Two helices against a Tad2 protein: a residue-by-residue design story

The target is a Thoeris anti-defense Tad2 family protein from Eubacteriales; proteins of this family help phages evade a bacterial immune system called Thoeris. The chain modelled here may be only one domain of it.

Target sequence: MLFREAFELMKQGKKLKLPSWAGYWYWSKDKQTIIMHTKDGVDMDIRETQIPDYTFSNIASDEWVLADDQNCPELGGEATFGFGDAYKFLERGLRVTKKSWHKAGMFLTMQRPDEHSKMTAPYVYITIDRDYRVPWHPSQADMSEKDWVLYEEE

The binder is a 65-residue miniprotein: two helices joined by a very acidic linker.

Starting design: MSEEEKIEEFFREVERWLEAFRRAEEQILKDAEDSDDEEETKEKLKLLLEIFVAAAKRLHRKYFQ

Predicted starting complex, target first:
């Protein structure tokens, strides 16, 4: 949704976020302003931002969503991100998946070569059904969609 | 003016400025379709970003300083 719509929802007592955020924004009736709840669990008055150009860039987004305990880490959920960030997590040894892949037990891993490997360079592979593993290449949709999440074992 | 009214007016000005920024960016990219000079296009986009940063700081000061 556009920020204008998100702002009206904030004034109704809802929490709003961008998909990649760990935190959220909400309206304080007492202070009559937006409070930014950061990824570090700190509440900040939007009027006191030290980086107003960054703050305004967020307002330009059309991807605002209601924050809840499913999509917001600071409420116990998971943030979503684009493929660029997903690849950075893979390079760090983390696993990534999509919500649409959950029922198929699908997730990505980056294999780093060791003394037992036939491959000499790192590569990304997909695990299917928690068992079957094949080399993986991103589709056009995988690269353009912003629906990636970290894979956590149950 | 109440704090809520100041916040609303601030966001209306921010939205108007953001629309002007998008139009300027779109024009730079359209002009780049007829140009072989990628460095000129990068420099124009950099200058536009610097103008946006300055405007963001000015609007913030106008309403909350």
């Amino acid at each position: 949704m556009l920020f204008r719509e998100a702002f009206e929802l904030m004034k109704q007592g809802k929490k709003l976020k961008l998909p990649s955020w760990a935190g959220y924004w909400y309206w304080s009736k007492d202070k009559q302003t937006i409070i930014m709840h950061t990824k570090d669990g700190v509440d900040m008055d939007i009027r006191e931002t030290q980086i107003p150009d960054y703050t305004f860039s967020n307002i330009a987004s059309d991807e605002w969503v209601l924050a809840d305990d499913q999509n917001c880490p600071e409420l116990g959920g998971e943030a979503t991100f684009g493929f660029g960030d997903a690849y950075k997590f893979l390079e760090r040894g983390l696993r990534v998946t999509k919500k649409s892949w959950h029922k198929a037990g699908m997730f990505l891993t980056m294999q780093r070569p060791d003394e037992h490997s036939k491959m000499t360079a790192p590569y990304v592979y997909i695990t299917i059904d928690r068992d079957y593993r094949v080399p993986w290449h991103p589709s056009q949709a995988d690269m353009s969609e912003k629906d990636w999440v970290l894979y956590e074992e149950e | 003016m109440s704090e809520e009214e100041k916040i609303e007016e601030f966001f209306r000005e921010v939205e108007r400025w953001l629309e002007a920024f998008r139009r300027a960016e779109e024009q730079i990219l359209k002009d780049a379709e007829d140009s072989d000079d990628e460095e000129e296009t990068k420099e124009k986009l950099k200058l536009l970003l610097e103008i946006f940063v300055a405007a963001a700081k000015r609007l913030h000061r106008k309403y909350f300083q």

This starting design has no dependable modelled position on the target, so there are no contacts to describe yet. Each variant below is compared with the reference, meaning the best design so far, and replaces it only if it is predicted to do better. Both the structures and the binding outcomes are computed, by scoring modelled interfaces; nothing here has been measured.

We begin near the start of helix 1. p.Glu4Asp, binder against the target: a predicted improvement on the reference. Asp4 now rests against the target's Gln32. With no trustworthy earlier pose to compare, the contacts can't say why this shorter acid helps. The variant becomes the reference.

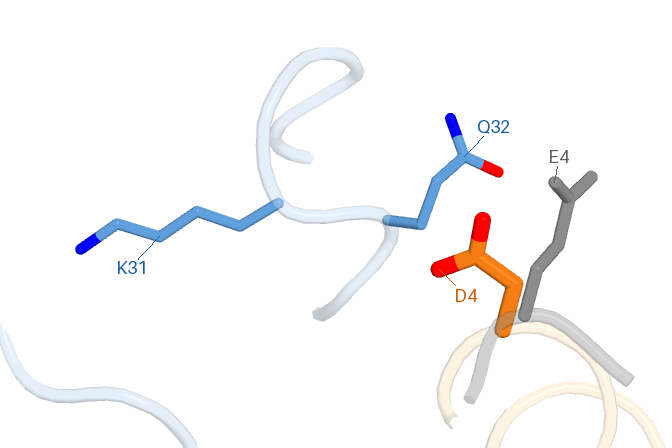
Close-up of p.Glu4Asp with the old side chain in gray, the new one in orange and target residues Lys31 and Gln32 in blue, the old binder laid onto the new pose. In every panel, a dashed line is a polar contact in that particular model; the discussion ignores those that don't recur across predictions.

The next variant returns position 4 to glutamate and adds two changes. If this binder is edited by p.Asp4Glu, p.Phe10Tyr and p.Leu59Ile, it is predicted to bind the target more strongly. The pose shifts. Glu4 trades Gln32 for a salt bridge with the target's Lys11 and contact with its Trp27, while binder Glu8 also pairs with Lys11. In helix 2, Ile59 gains the target's Phe56, but Tyr10 keeps only a faint touch on Thr55 and Phe56. The new charge pairs may contribute, though the three changes can't be separated. All three are carried forward.

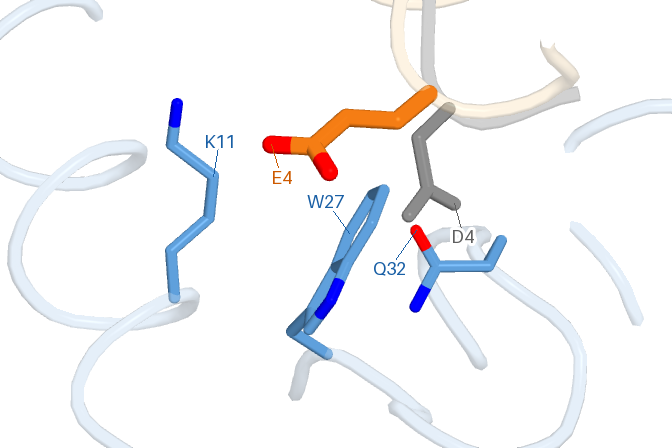
Close-up of p.Asp4Glu beside target residues Lys11, Trp27 and Gln32, with the old binder laid onto the new pose.

Further along helix 1, Leu18 sits against the target's Ile59 and Ala60. After p.Leu18Val, the predicted affinity for the target is lower. The shorter Val18 reaches Phe56 and Ala60 but loses Ile59, and binder Lys57 lets go of the target's Pro52. Less greasy surface at this spot is a plausible reason. The reference keeps Leu18.

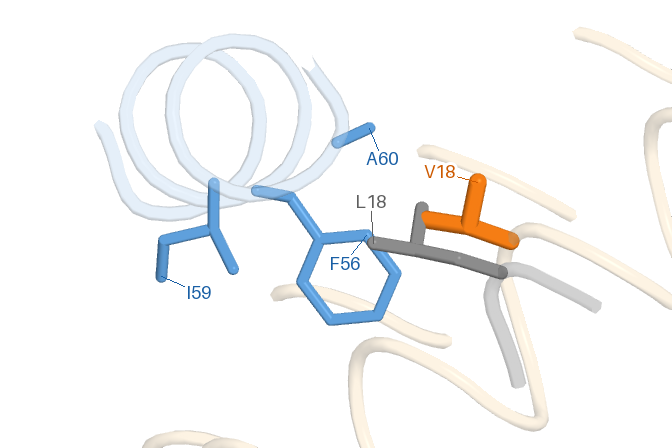
Close-up of p.Leu18Val beside target residues Phe56, Ile59 and Ala60.

At position 3, Glu3 forms a salt bridge with the target's Arg47. Following p.Glu3Ser, the modelled binder–target complex shows essentially unchanged binding. Ser3 gives up the charge pair but hydrogen-bonds to Arg47 and to the backbone of Gln32, and those polar contacts may make up the loss. The reference stays as it was, with Glu3.

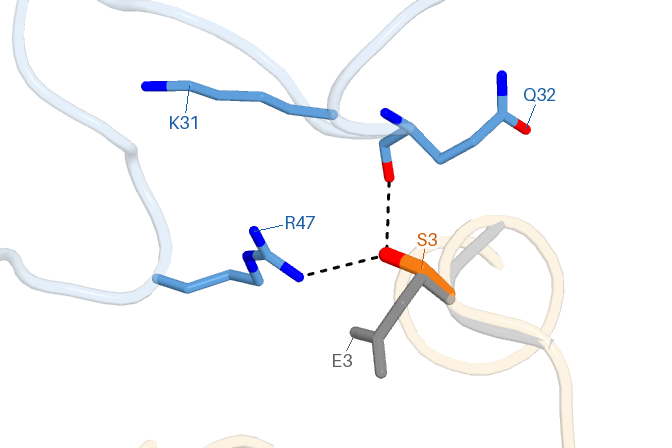
Close-up of p.Glu3Ser beside target residues Lys31, Gln32 and Arg47.

Valine at 18 now returns with a partner one helical turn earlier. When introduced into this binder together, p.Val14Ala and p.Leu18Val are predicted to improve binding to the target. Ala14 keeps Phe56 but drops Ile59; Val18 now touches Phe56, Ile59 and Ala60, and Tyr10 settles more firmly on Thr55 and Phe56. Since p.Leu18Val alone was predicted to be worse, its effect seems to depend on the neighbor, perhaps because the smaller Ala14 leaves more room. Both changes join the reference.

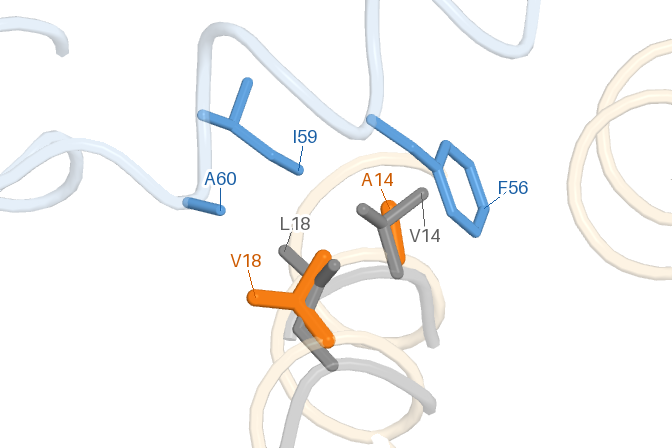
Close-up of p.Leu18Val and p.Val14Ala beside target residues Phe56, Ile59 and Ala60.

If we introduce p.Glu3Pro and p.Lys42Met, what we can expect to see is looser binding. Pro3 leans on the target's Gln32 but can't replace the salt bridge to Arg47, a likely part of the cost. Residue 42, in helix 2, has no steady target contact before or after. Neither change is kept.

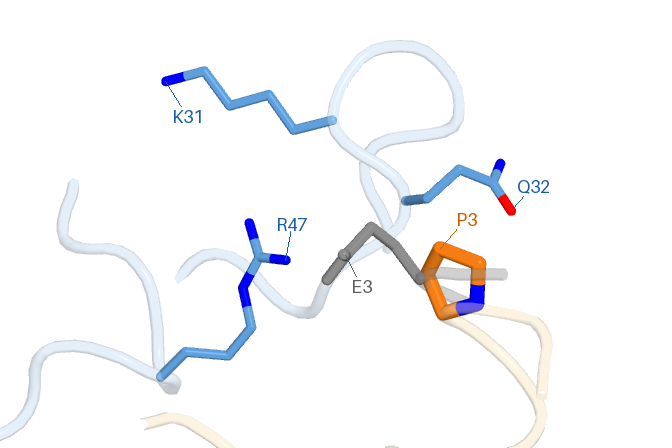
Close-up of p.Glu3Pro beside target residues Lys31, Gln32 and Arg47.

The next variant touches both helices. p.Tyr10Lys, p.Arg12Phe and p.Ala56Ser, binder against the target: a large predicted regression from the reference. The binder settles in a different pose, and none of the three new side chains has a steady target contact. Before, Tyr10 lay on Thr55 and Phe56, Ala56 lay on Asp53 and Phe56, and Arg12 sat near the like-charged Arg4. Swapping an aromatic ring for a charged lysine beside Phe56 may hurt, but the changes can't be told apart. The reference stands.

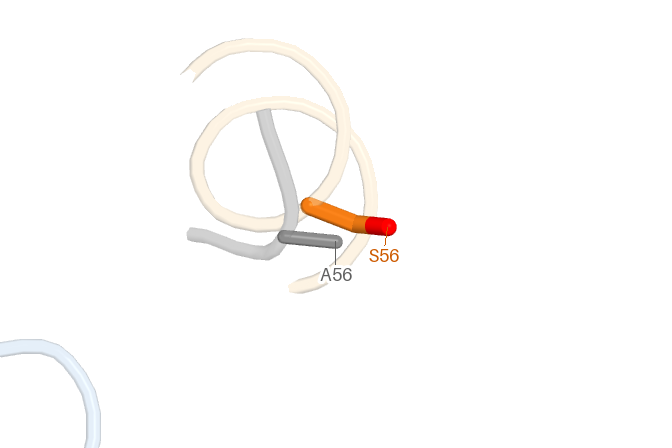
Close-up of p.Ala56Ser, with the old binder laid onto the new pose and no target residue near enough to be drawn.

Binder Glu8 pairs with the target's Lys11 but also sits near the target's own Glu8, a like charge. If this binder is edited by p.Glu8Arg, it is predicted to bind the target far less strongly. Arg8 reverses the arrangement, pairing with the target's Glu8 and crowding Lys11, and it gains Phe7. One salt bridge replaces another, so these contacts don't explain so large a drop. Glu8 stays in the reference.

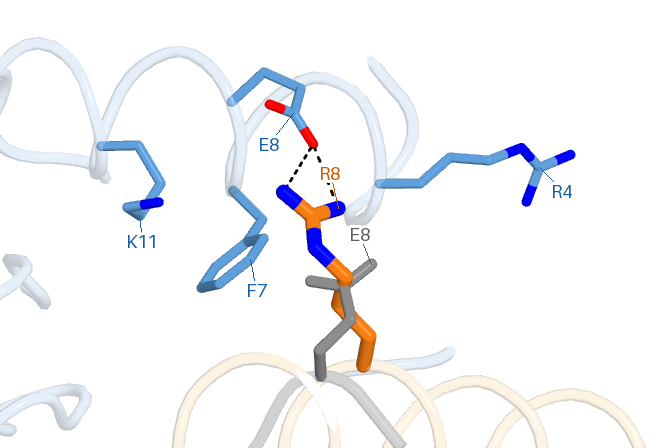
Close-up of p.Glu8Arg beside target residues Arg4, Phe7, Glu8 and Lys11.

Ala56, in helix 2, nestles against the target's Asp53 and Phe56. After p.Ala56Met, the predicted affinity for the target is far lower, and no dependable pose remains. Methionine is much bulkier than alanine, so a lack of space is a reasonable guess. The reference keeps Ala56.

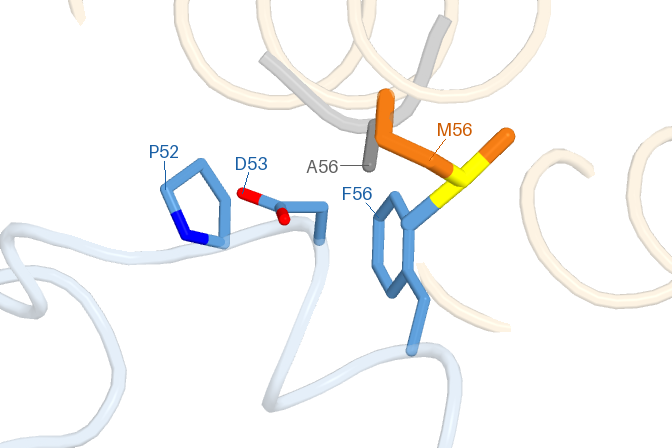
Close-up of p.Ala56Met beside target residues Pro52, Asp53 and Phe56.

Following p.Glu3Val, p.Glu4Asn and p.Trp17Phe, the modelled binder–target complex shows impaired binding. Val3 rests on Gln32 and Asn4 on Trp27, but the salt bridges to Arg47 and Lys11 are gone. Phe17 still covers the target's Phe56, as Trp17 did. Losing two acids that face basic residues probably matters, though the trio can't be split. The reference is unchanged.

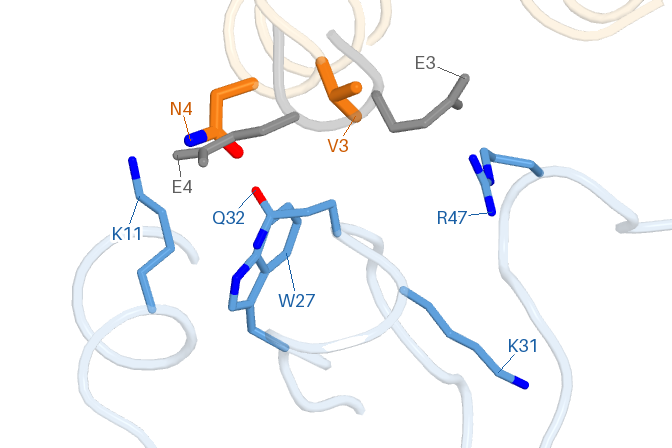
Close-up of p.Glu4Asn and p.Glu3Val beside target residues Lys11, Trp27, Lys31, Gln32 and Arg47.

Arginine at 8 comes back in company. When introduced into this binder, p.Ile7Leu, p.Glu8Arg and p.Leu49Arg are together predicted to improve binding to the target. Leu7 keeps Trp27 and Thr33 while giving up Phe7 and Arg47. Arg8 makes the same contacts as when it was tried alone, and Arg49 has no steady contact. Ala14 regains Ile59, and Ala56 adds Pro52. Something in the company must offset the predicted cost of p.Glu8Arg alone, but the contacts don't show whether it is Leu7, Arg49 or both. All three changes enter the reference.

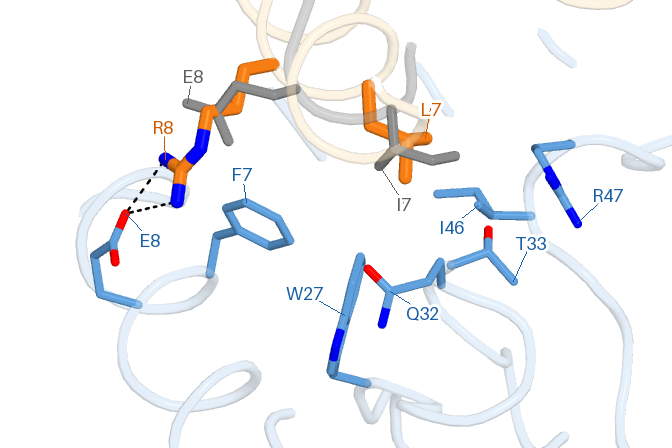
Close-up of p.Ile7Leu and p.Glu8Arg beside target residues Phe7, Glu8, Trp27, Gln32, Thr33, Ile46 and Arg47.

If we introduce p.Glu4Gly, p.Arg22Ile and p.His60Phe, what we can expect to see is much looser binding. No reliable pose survives. In the reference, Glu4 pairs with Lys11, Arg22 only grazes Ala60, and His60 hydrogen-bonds to the backbone of Arg47 while touching Pro52. Glycine has no side chain to carry a charge, which may be part of the trouble. None of the three is kept.

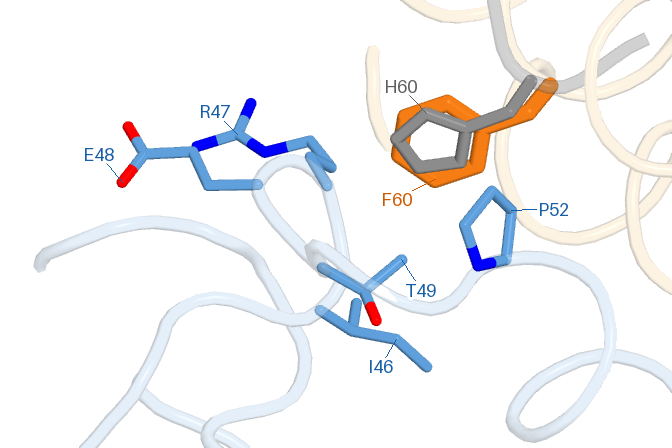
Close-up of p.His60Phe beside target residues Ile46, Arg47, Glu48, Thr49 and Pro52.

p.Val53Ala, binder against the target: essentially no predicted change from the reference. In helix 2, the smaller Ala53 still meets the target's Asp53, just as Val53 did, which fits the flat result. The reference keeps valine.

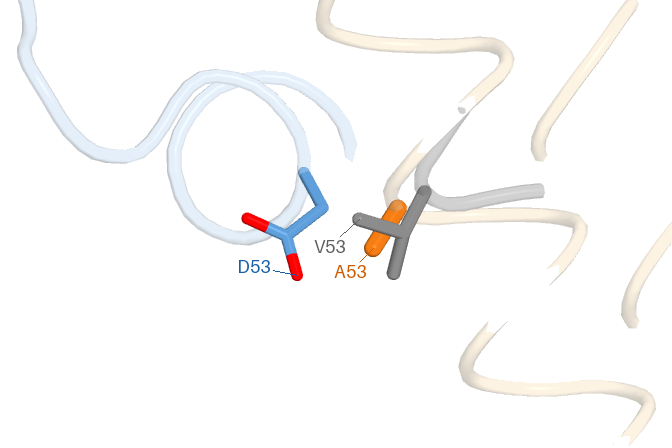
Close-up of p.Val53Ala beside target residue Asp53.

Phe11 lies among the target's Phe3, Phe7, Ile34 and Ile59. If this binder is edited by p.Glu3Leu and p.Phe11Trp, it is predicted to bind the target far less strongly. Trp11 keeps Phe3 and Ile59 and adds Arg4, but loses Phe7 and Ile34; Leu3 touches Arg47 without a salt bridge. The larger ring may fit this greasy patch poorly, though the lost charge could share the blame. Both changes are dropped.

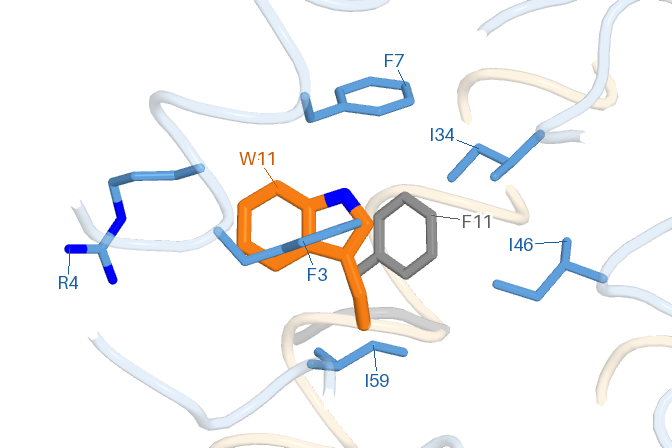
Close-up of p.Phe11Trp beside target residues Phe3, Arg4, Phe7, Ile34, Ile46 and Ile59.

His60 is now changed by itself. After p.His60Tyr, the predicted affinity for the target is far lower. Yet Tyr60 keeps the hydrogen bond to the backbone of Arg47, keeps Pro52 and even adds Thr49; the only listed loss is Lys57's contact with Pro52. The contacts don't account for the size of the drop, although tyrosine's extra bulk may be a factor. His60 remains in the reference.

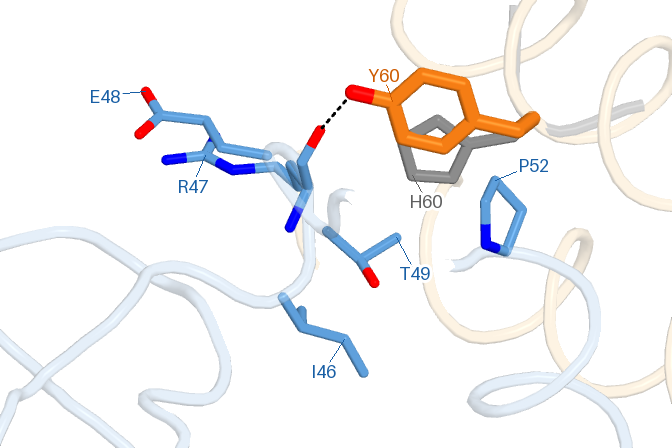
Close-up of p.His60Tyr beside target residues Ile46, Arg47, Glu48, Thr49 and Pro52.

Following p.Glu4Tyr, p.Leu7Ile and p.Ala56Lys, the modelled binder–target complex shows badly impaired binding, with no dependable pose. The variant gives up the acid that pairs with Lys11 and puts a long, charged side chain where small Ala56 met Pro52, Asp53 and Phe56. Either could be costly, and the result doesn't single one out. The reference holds.

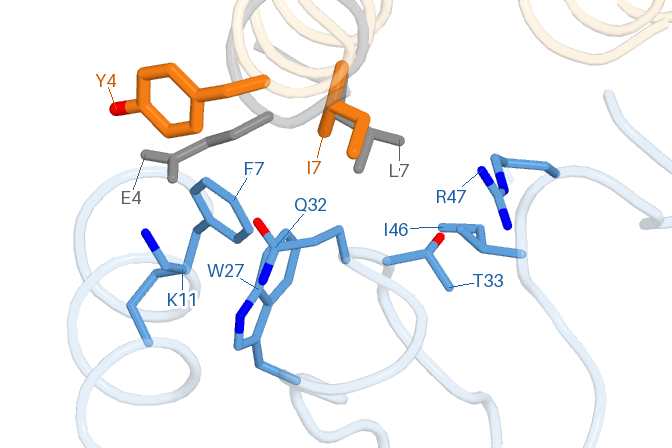
Close-up of p.Leu7Ile and p.Glu4Tyr beside target residues Phe7, Lys11, Trp27, Gln32, Thr33, Ile46 and Arg47, with the variant laid onto the earlier design's pose.

When introduced into this binder, p.Glu3Tyr, p.Ala14Leu and p.Ala56Leu are together predicted to impair binding to the target severely, and again no reliable pose is found. Two alanines that face Phe56 become larger leucines, so crowding is a fair suspicion, while Tyr3 can't form Glu3's salt bridge. The reference is unchanged.

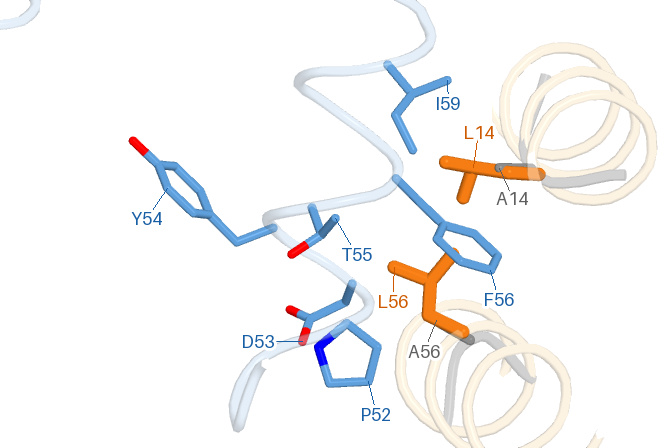
Close-up of p.Ala56Leu and p.Ala14Leu beside target residues Pro52, Asp53, Tyr54, Thr55, Phe56 and Ile59, with the variant laid onto the earlier design's pose.

If we introduce p.Glu4Lys, what we can expect to see is much looser binding. Lys4 only grazes Trp27 and Gln32, and the salt bridge to Lys11 is gone. Reversing the charge beside a basic target residue is the likely reason. Glu4 stays.

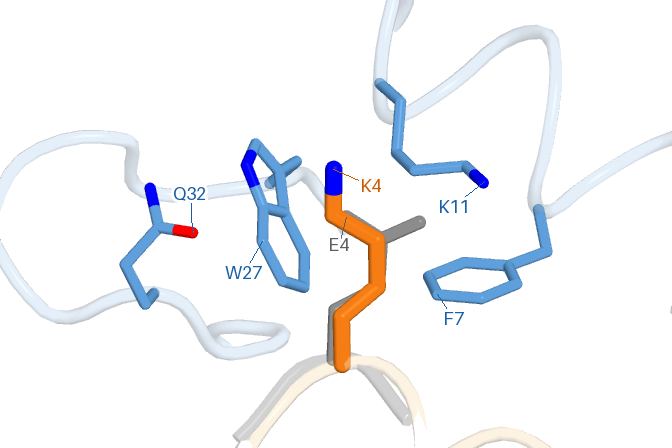
Close-up of p.Glu4Lys beside target residues Phe7, Lys11, Trp27 and Gln32.

The overall best is therefore the variant that brought in Leu7, Arg8 and Arg49, on top of Tyr10, Ala14, Val18 and Ile59. It is predicted to bind far better than the starting design, through a confidently modelled interface.

Final design: MSEEEKLREYFREAERWVEAFRRAEEQILKDAEDSDDEEETKEKLKLLREIFVAAAKRIHRKYFQ

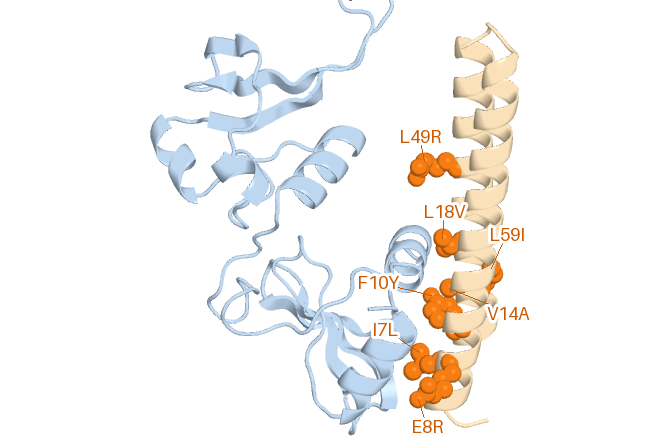
The whole final complex, with the target in pale blue, the binder in pale orange and the side chains that differ from the start as orange spheres.

What does this target want from a binder? The predictions favor a greasy center with charges at its edge. On helix 1, Leu7, Tyr10, Phe11, Ala14, Trp17 and Val18 cover a surface that includes the target's Phe3, Phe7, Trp27, Ile34, Phe56 and Ile59. Helix 2 adds Phe52, Ala56 and Ile59 around Phe56.

Position 4 wants glutamate, facing Lys11: lysine alone is predicted to be far worse, and glycine, asparagine and tyrosine all appear in losing groups. Position 3 favors glutamate facing Arg47, but polar serine is predicted to do as well; the proline, valine, leucine and tyrosine variants all lose, each alongside other changes. Arginine at 8 is predicted to help only in company.

Position 56 should stay small. Methionine alone is predicted to be very costly, and lysine and leucine fail in groups. Serine fails in a group too, so small size may not be enough. Position 60 favors histidine over tyrosine, for reasons the contacts leave open, while position 53 tolerates valine or alanine. Above all, avoid bulk at 56 and positive charge at 4, and judge neighbors together: valine at 18 is predicted to pay off only beside alanine at 14.